Engineer: How does a helical minibinder grip a site that combines aromatic side chains on strands with proline-rich loops, where much of the hydrogen bonding on offer is to backbone?

The target is a bacterial cyclophilin TM1367-like domain-containing protein: MIEPGKLVRVKIGDLTLNAELYRSDAAEDFWESLPQSGTVNRWGQEVYAAIPLQLEPTAEDREVVFVGELAYWPPGSALCVFWGPTPASRSPEEIRAASKVIPLGRLRIVPTPDLDSSQAGDTITVERAE

The starting binder, our first template, has 78 residues: NPMTPRELLAERERLLAFHRETAQATIDHLEELKRQGAENMPPMQAMVKYAKAKLPEIEAEIARLEAEVARLRRIVGQ

Folding the sequences together gives this model.
Amino acid sequence: MIEPGKLVRVKIGDLTLNAELYRSDAAEDFWESLPQSGTVNRWGQEVYAAIPLQLEPTAEDREVVFVGELAYWPPGSALCVFWGPTPASRSPEEIRAASKVIPLGRLRIVPTPDLDSSQAGDTITVERAE
Amino acid sequence: NPMTPRELLAERERLLAFHRETAQATIDHLEELKRQGAENMPPMQAMVKYAKAKLPEIEAEIARLEAEVARLRRIVGQ
């Protein structure tokens, strides 16, 4: 049995969340780059922030993502956290990025009301949780 | 089983409301990015370009849905 994915702590303003990273090469590169921080922008039920990390597109990249997914958006060099529809979504049931994103991991718990309270200008940080 | 006209109308009205909200969210986001000076910040330029291109697409979808809703309302007698 393969070990569980690596755990990270995600802070958005005063909100602290736990996430588990995937075992992909991209997620490993992200893990190795931690800690990361950036300034939040809101885009529907998503926050994104430019970070100083360059990840290359992969075959596993997707436009449609899962609730609570962490991903990397190459055009903006951005860490993204999704929890619901974005302006790119085609229906209220779809979570869709602006273009293909590189999947990184998932939040363990998705506290939608708390996430909805995040604002542009908040700081997002991600650090290894040990 | 195919949807009835009444069921189609309800679904189209729901999508129309969603896309109207999405268009407004895109407008608000563009205004915020402009306030931040995002056109002059290379990582943020990508989102500015995307949002500018996306808004007309959403507006076209709204127009298409408005026409479909009007047609379905005549069929179901609303």
């Amino acid at each position: 049995m393969i070990e569980p994915g690596k755990l990270v702590r995600v802070k958005i303003g005063d909100l602290t969340l736990n996430a588990e990273l995937y075992r992909s090469d991209a997620a490993e590169d992200f893990w190795e780059s931690l800690p990361q921080s950036g300034t939040v922008n809101r885009w529907g039920q998503e926050v994104y922030a430019a970070i100083p990390l360059q990840l290359e597109p992969t075959a596993e990249d997707r436009e449609v993502v899962f609730v609570g997914e962490l991903a990397y958006w190459p055009p903006g060099s951005a860490l993204c956290v999704f929890w619901g529809p974005t302006p790119a979504s085609r229906s209220p049931e779809e979570i869709r990025a602006a273009s293909k994103v590189i999947p990184l991991g998932r939040l363990r718990i998705v506290p939608t009301p708390d996430l909805d309270s995040s604002q542009a200008g908040d700081t997002i940080t991600v650090e290894r949780a040990e | 089983n195919p949807m009835t006209p009444r069921e189609l109308l309800a679904e189209r009205e729901r999508l129309l409301a969603f896309h109207r909200e999405t268009a407004q969210a895109t407008i608000d986001h563009l205004e915020e990015l402009k306030r931040q000076g995002a056109e002059n910040m290379p990582p943020m330029q990508a989102m500015v370009k995307y949002a500018k291109a996306k808004l007309p697409e959403i507006e076209a979808e709204i127009a298409r849905l408005e026409a479909e809703v009007a047609r379905l309302r005549r069929i179901v007698g609303q």

Analyst: Every structure and binding change here comes from computational prediction rather than laboratory measurement. Each step alters the template, meaning the best design so far, and all swaps are in the binder.

Engineer: What do L15→K and H29→E do?

Analyst: They are predicted to weaken binding greatly, and no reliable bound arrangement emerges. In the template, L15 touches target S91, while H29 lies against target W43 and hydrogen-bonds to Y48 and the R42 backbone. Either new charge could be responsible.

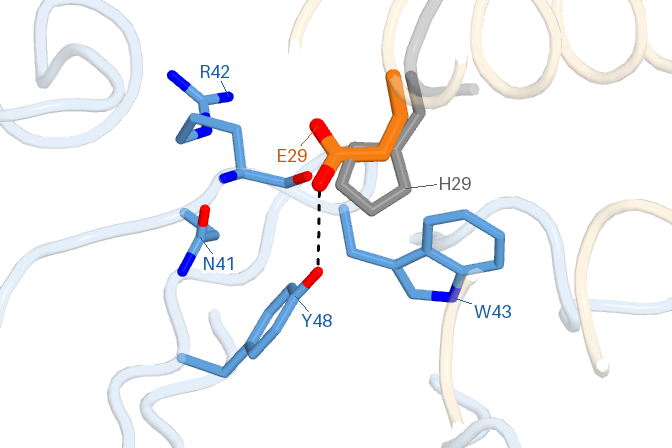
H29→E, with the old side chain gray, the new one orange, and target N41, R42, W43 and Y48 blue. In every panel, a dashed line is a polar contact in that particular model; the description keeps to bonds found in a majority of the models.

Engineer: And K52→A with K54→E?

Analyst: That is expected to hurt. Position 52 has no stable contact either way, but position 54 loses target A88, and binder M44 leaves target Y48.

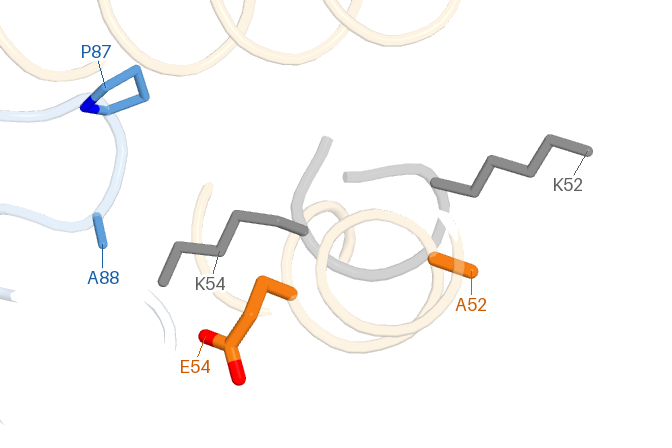
K54→E and K52→A, with target P87 and A88.

Engineer: What about F18→S and A25→S?

Analyst: The pair is predicted to be very damaging, leaving the binder's placement uncertain. F18 covers target P85, S89, S91 and P92, whereas A25 only grazes target P87, so losing the ring is the likelier cause.

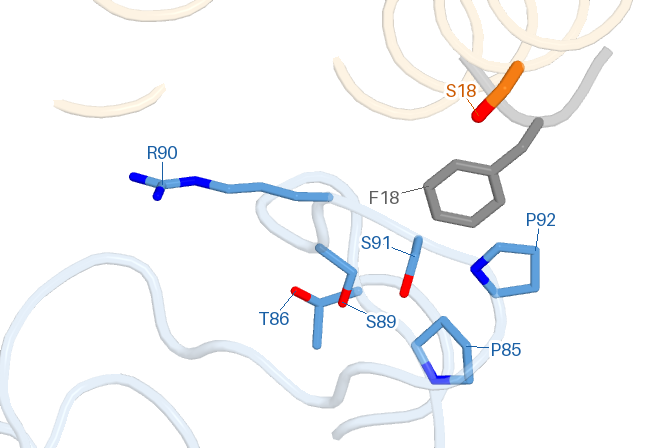
F18→S beside target P85, S89, S91 and P92.

Engineer: How does T22→M with K54→E fare?

Analyst: It is predicted to strengthen binding and becomes the template. The longer M22 keeps target P87 and also reaches T86, while E54 rests on target P87 and A88. Binder Y50 trades target W43 for W73, P75 and S99. Fuller loop coverage may explain the gain, though neither swap is tested alone.

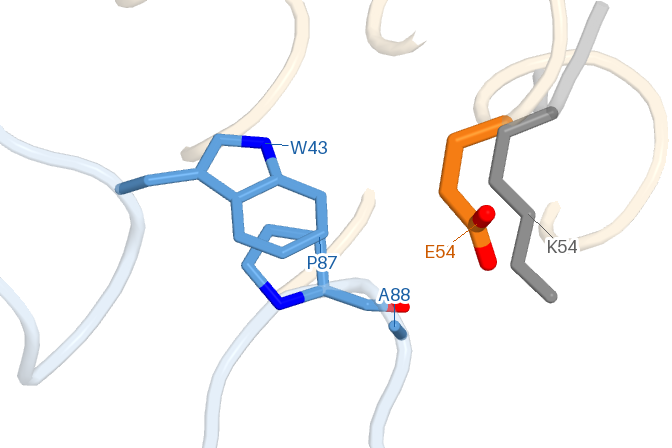
K54→E near target W43, P87 and A88.

Engineer: From there, R14→K and I58→L?

Analyst: Binding is predicted to weaken. K14 keeps the salt bridge to target E93 but loses arginine's packing against P92, and L58 only brushes target P87, where I58 sits snugly. Shape seems to matter even when charge and hydrophobicity are conserved.

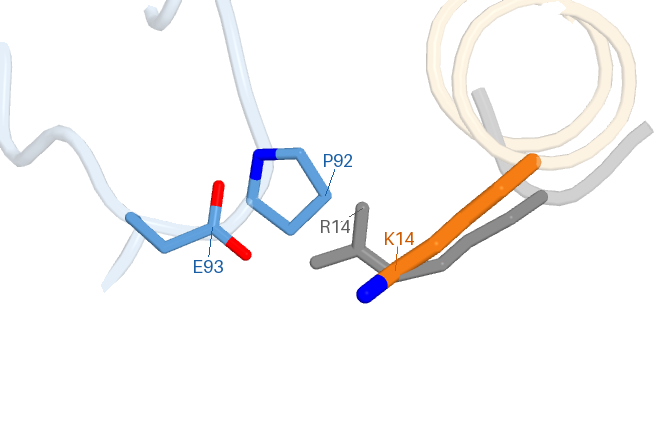
R14→K beside target P92 and E93.

Engineer: What happens with M47→F and E54→Q?

Analyst: This step is expected to hurt. Position 47 keeps target Y48 but exchanges W73 for W43, and Q54 lets go of the target loop. Binder H29 and Q36 each lose a hydrogen bond, although T26 gains one, suggesting that the helices settle differently.

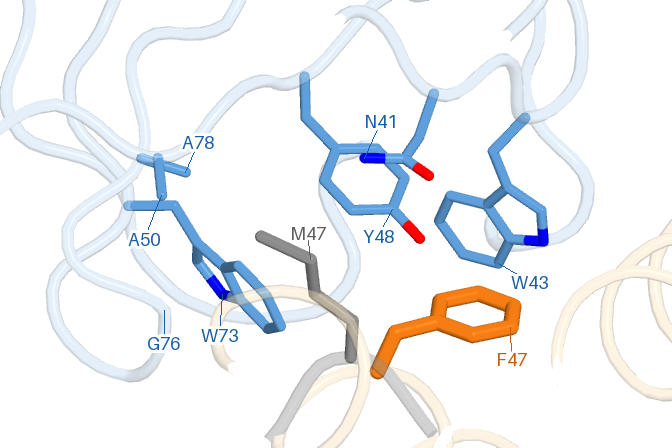
M47→F among target W43, Y48 and W73.

Engineer: And M22→V with M47→S?

Analyst: Together they are predicted to weaken binding sharply. V22 holds target P87 but not T86, and S47 hydrogen-bonds to target Y48 but misses W73. The new bond apparently cannot repay the nonpolar surface that the shorter side chains give up.

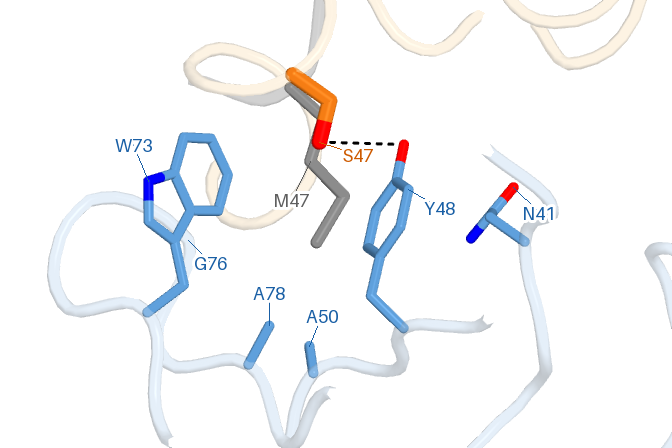
M47→S among target Y48, A50 and W73.

Engineer: What comes of E32→P and I58→M?

Analyst: They are expected to hurt badly. Position 32 loses target A120, and position 58 loosens from target P87. Proline also lacks the backbone NH that a helix uses, so it may distort the binder's first helix.

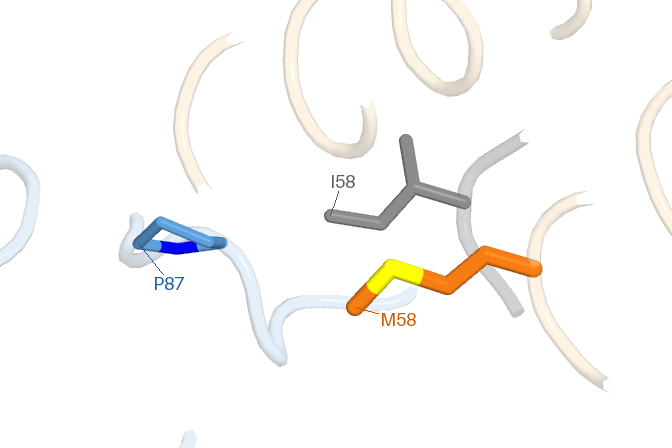
I58→M beside target P87.

Engineer: How about L33→Y with M44→L?

Analyst: This is predicted to be severely damaging, with no dependable model of the complex. Both original residues only skim target N41, and L33 also skims target Y48, so the contacts do not explain such a large effect.

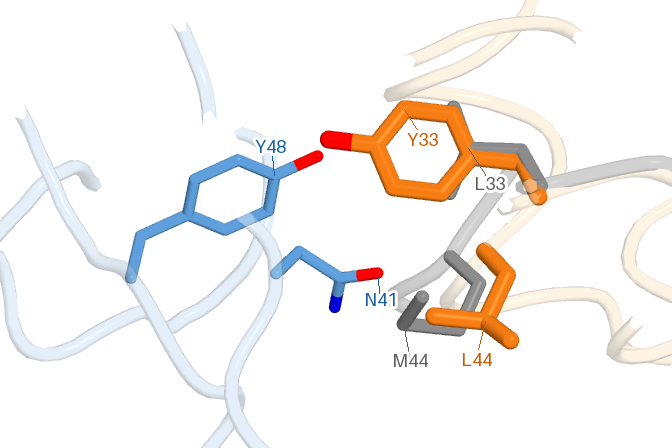
L33→Y and M44→L laid onto the template's pose, with target N41 and Y48.

Engineer: Suppose the swaps are H29→W and L33→T?

Analyst: They are predicted to weaken binding. W29 retains the target's R42 backbone and W43, but loses both the packing and the hydrogen bond with Y48. T33 makes no lasting contact. Histidine's two ring nitrogens may bridge partners that tryptophan's single one cannot.

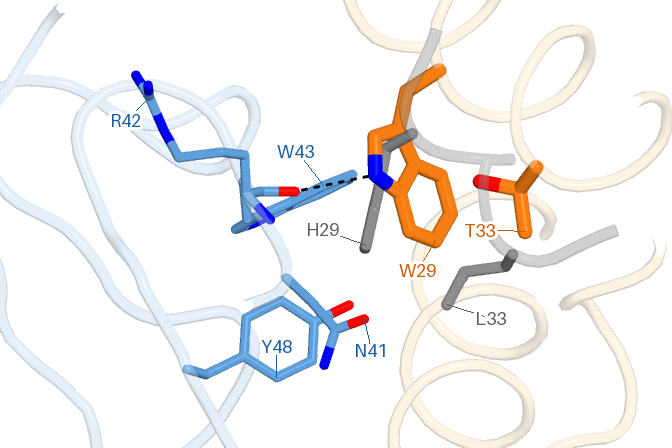
H29→W and L33→T, with target N41, R42, W43 and Y48.

Engineer: And P43→E with Y50→F?

Analyst: These are predicted to be tolerated, with little change, so the template stays. E43 sits more firmly on target A50 than the proline does. F50 loses target S99 but keeps W73, P75 and A98, suggesting that the hydroxyl adds little.

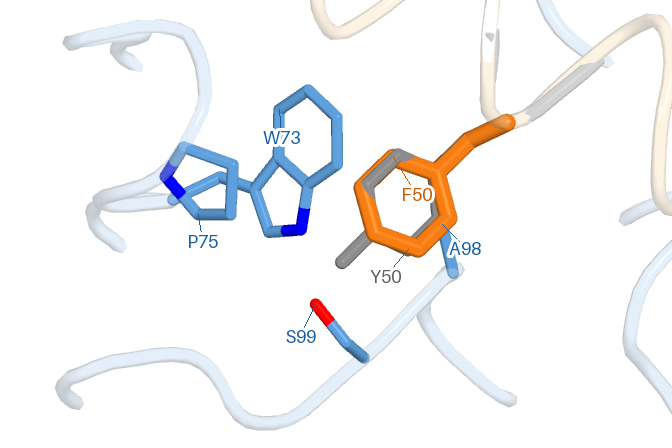
Y50→F among target W73, P75, A98 and S99.

Engineer: What do R14→W and F18→Y give?

Analyst: Much weaker binding is predicted. W14 still meets target P92 but cannot form the salt bridge with E93. Y18 gains a hydrogen bond to the target's S91 backbone while losing P85 and S89. Binder L15, H19 and M22 also shed contacts, as though the loop no longer fits the helix.

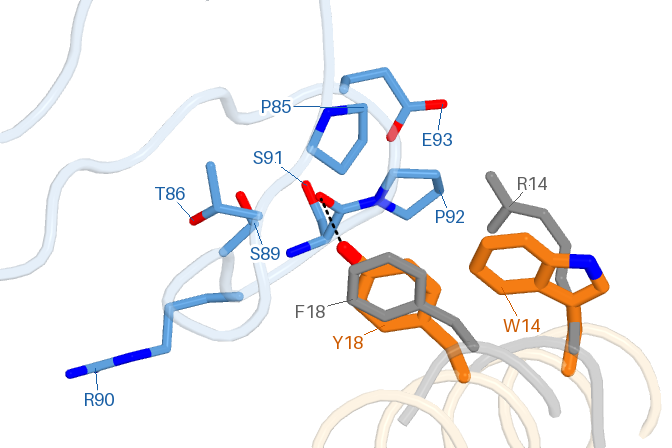
F18→Y and R14→W, with target P85, S89, S91, P92 and E93.

Engineer: What about H19→Y and M47→F?

Analyst: The pair is expected to hurt considerably. Y19 adds a hydrogen bond to the backbone of target R90, but F47 abandons target Y48 and W73 for W43. Binder R14 also loses its salt bridge, and these losses probably outweigh the new bond.

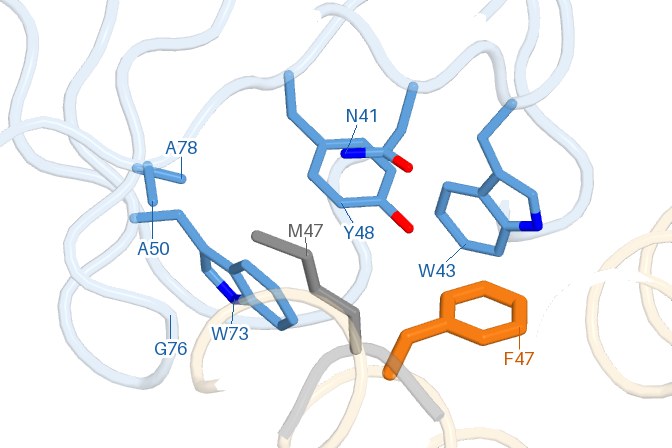
M47→F with target W43, Y48, A50 and W73.

Engineer: And Y50→M with E57→K?

Analyst: This step is expected to help, and both swaps join the template. M50 gives up target P75 and S99, keeps W73 and A98, and adds W43 and Y48. Binder T26 and A51 also meet target W43. Flexible methionine plausibly fits better among the three rings. Position 57 has no persistent contact before or after, though its charge reversal could contribute.

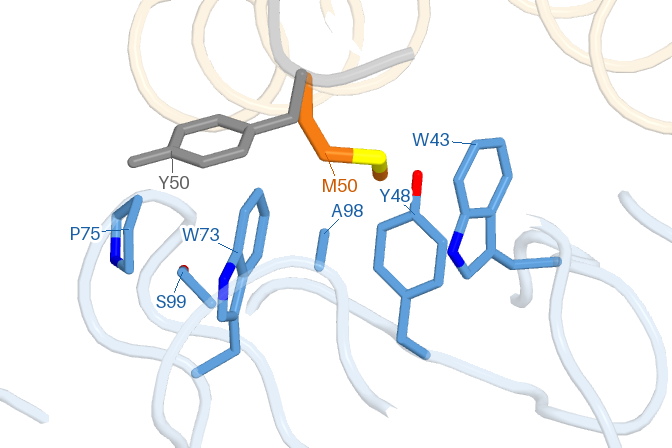
Y50→M among target W43, Y48, W73 and A98.

Engineer: How do M44→V and M47→E fare?

Analyst: They are predicted to be highly damaging. Position 44 loses its faint touch on target N41, while E47 hydrogen-bonds to target Y48 but leaves A50. Stripping water from a carboxylate in this largely nonpolar patch may cost more than the bond returns.

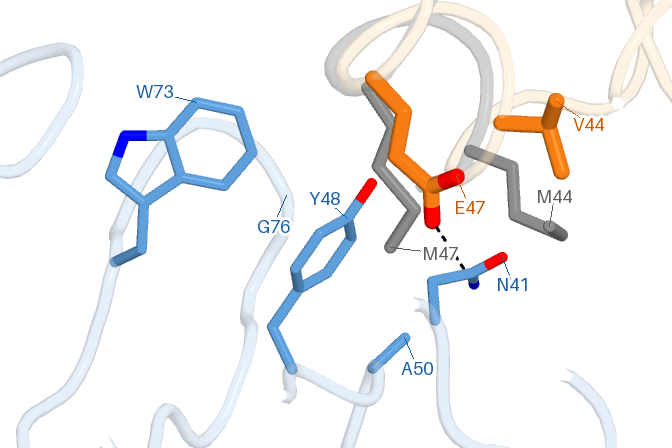
M47→E and M44→V, with target N41, Y48 and A50.

Engineer: What of L15→E with M47→F?

Analyst: Binding is predicted to weaken greatly, and the binder finds no convincing position. The template's L15 lies on target S91, and its M47 on target Y48 and A50. Every step containing F47 fares worse, which casts suspicion on the rigid ring without isolating it.

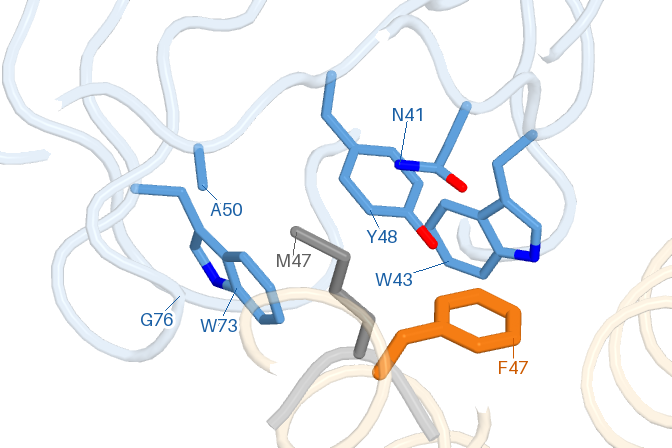
M47→F near target Y48, A50 and W73.

Engineer: And M22→Y with M50→E?

Analyst: That is expected to hurt a great deal. Y22 adds target G44 and P85, including a backbone hydrogen bond, but E50 loses target W43 and Y48. A charge among the aromatics is a plausible cause, although the bulkier Y22 may share the blame.

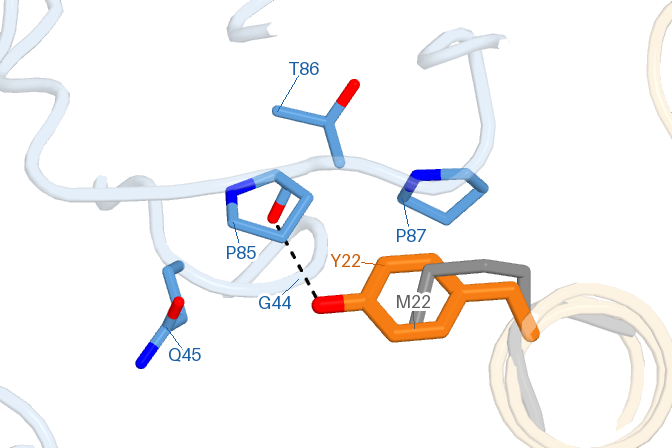
M22→Y beside target G44, P85, T86 and P87.

Engineer: Which design comes out best?

Analyst: The one carrying T22→M, Y50→M, K54→E and E57→K, which is predicted to bind far better than the start: NPMTPRELLAERERLLAFHREMAQATIDHLEELKRQGAENMPPMQAMVKMAKAELPKIEAEIARLEAEVARLRRIVGQ

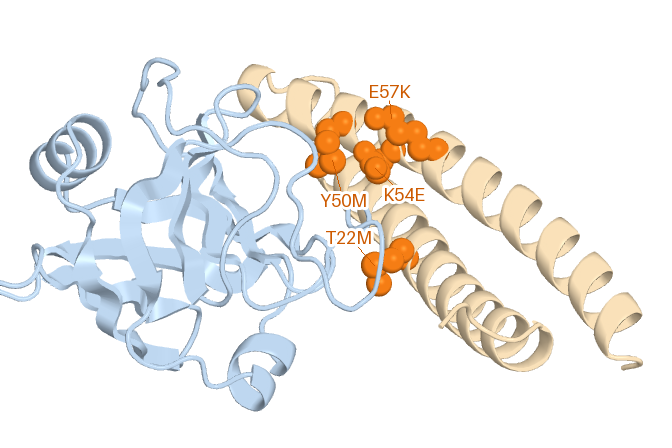
The final complex, with the target pale blue, the binder pale orange and side chains that differ from the start as orange spheres.

Engineer: So what does this target want from a binder?

Analyst: Since the swaps come in pairs, preferences at single positions are inferences. Along the target's loop from P85 to E93, the predictions favor close packing by binder L15, F18, M22 and I58, with R14 supplying both packing and a salt bridge. At target W43, Y48 and W73, they favor flexible, nonpolar methionines at binder positions 47 and 50, plus a histidine at 29 that makes two hydrogen bonds.

They disfavor carboxylates at 29, 47 or 50, a charge at 15, small side chains at 18, 22 or 47, phenylalanine at 47, and proline within the first helix. Above all, they favor keeping the fitted nonpolar surface over trading it for one more hydrogen bond.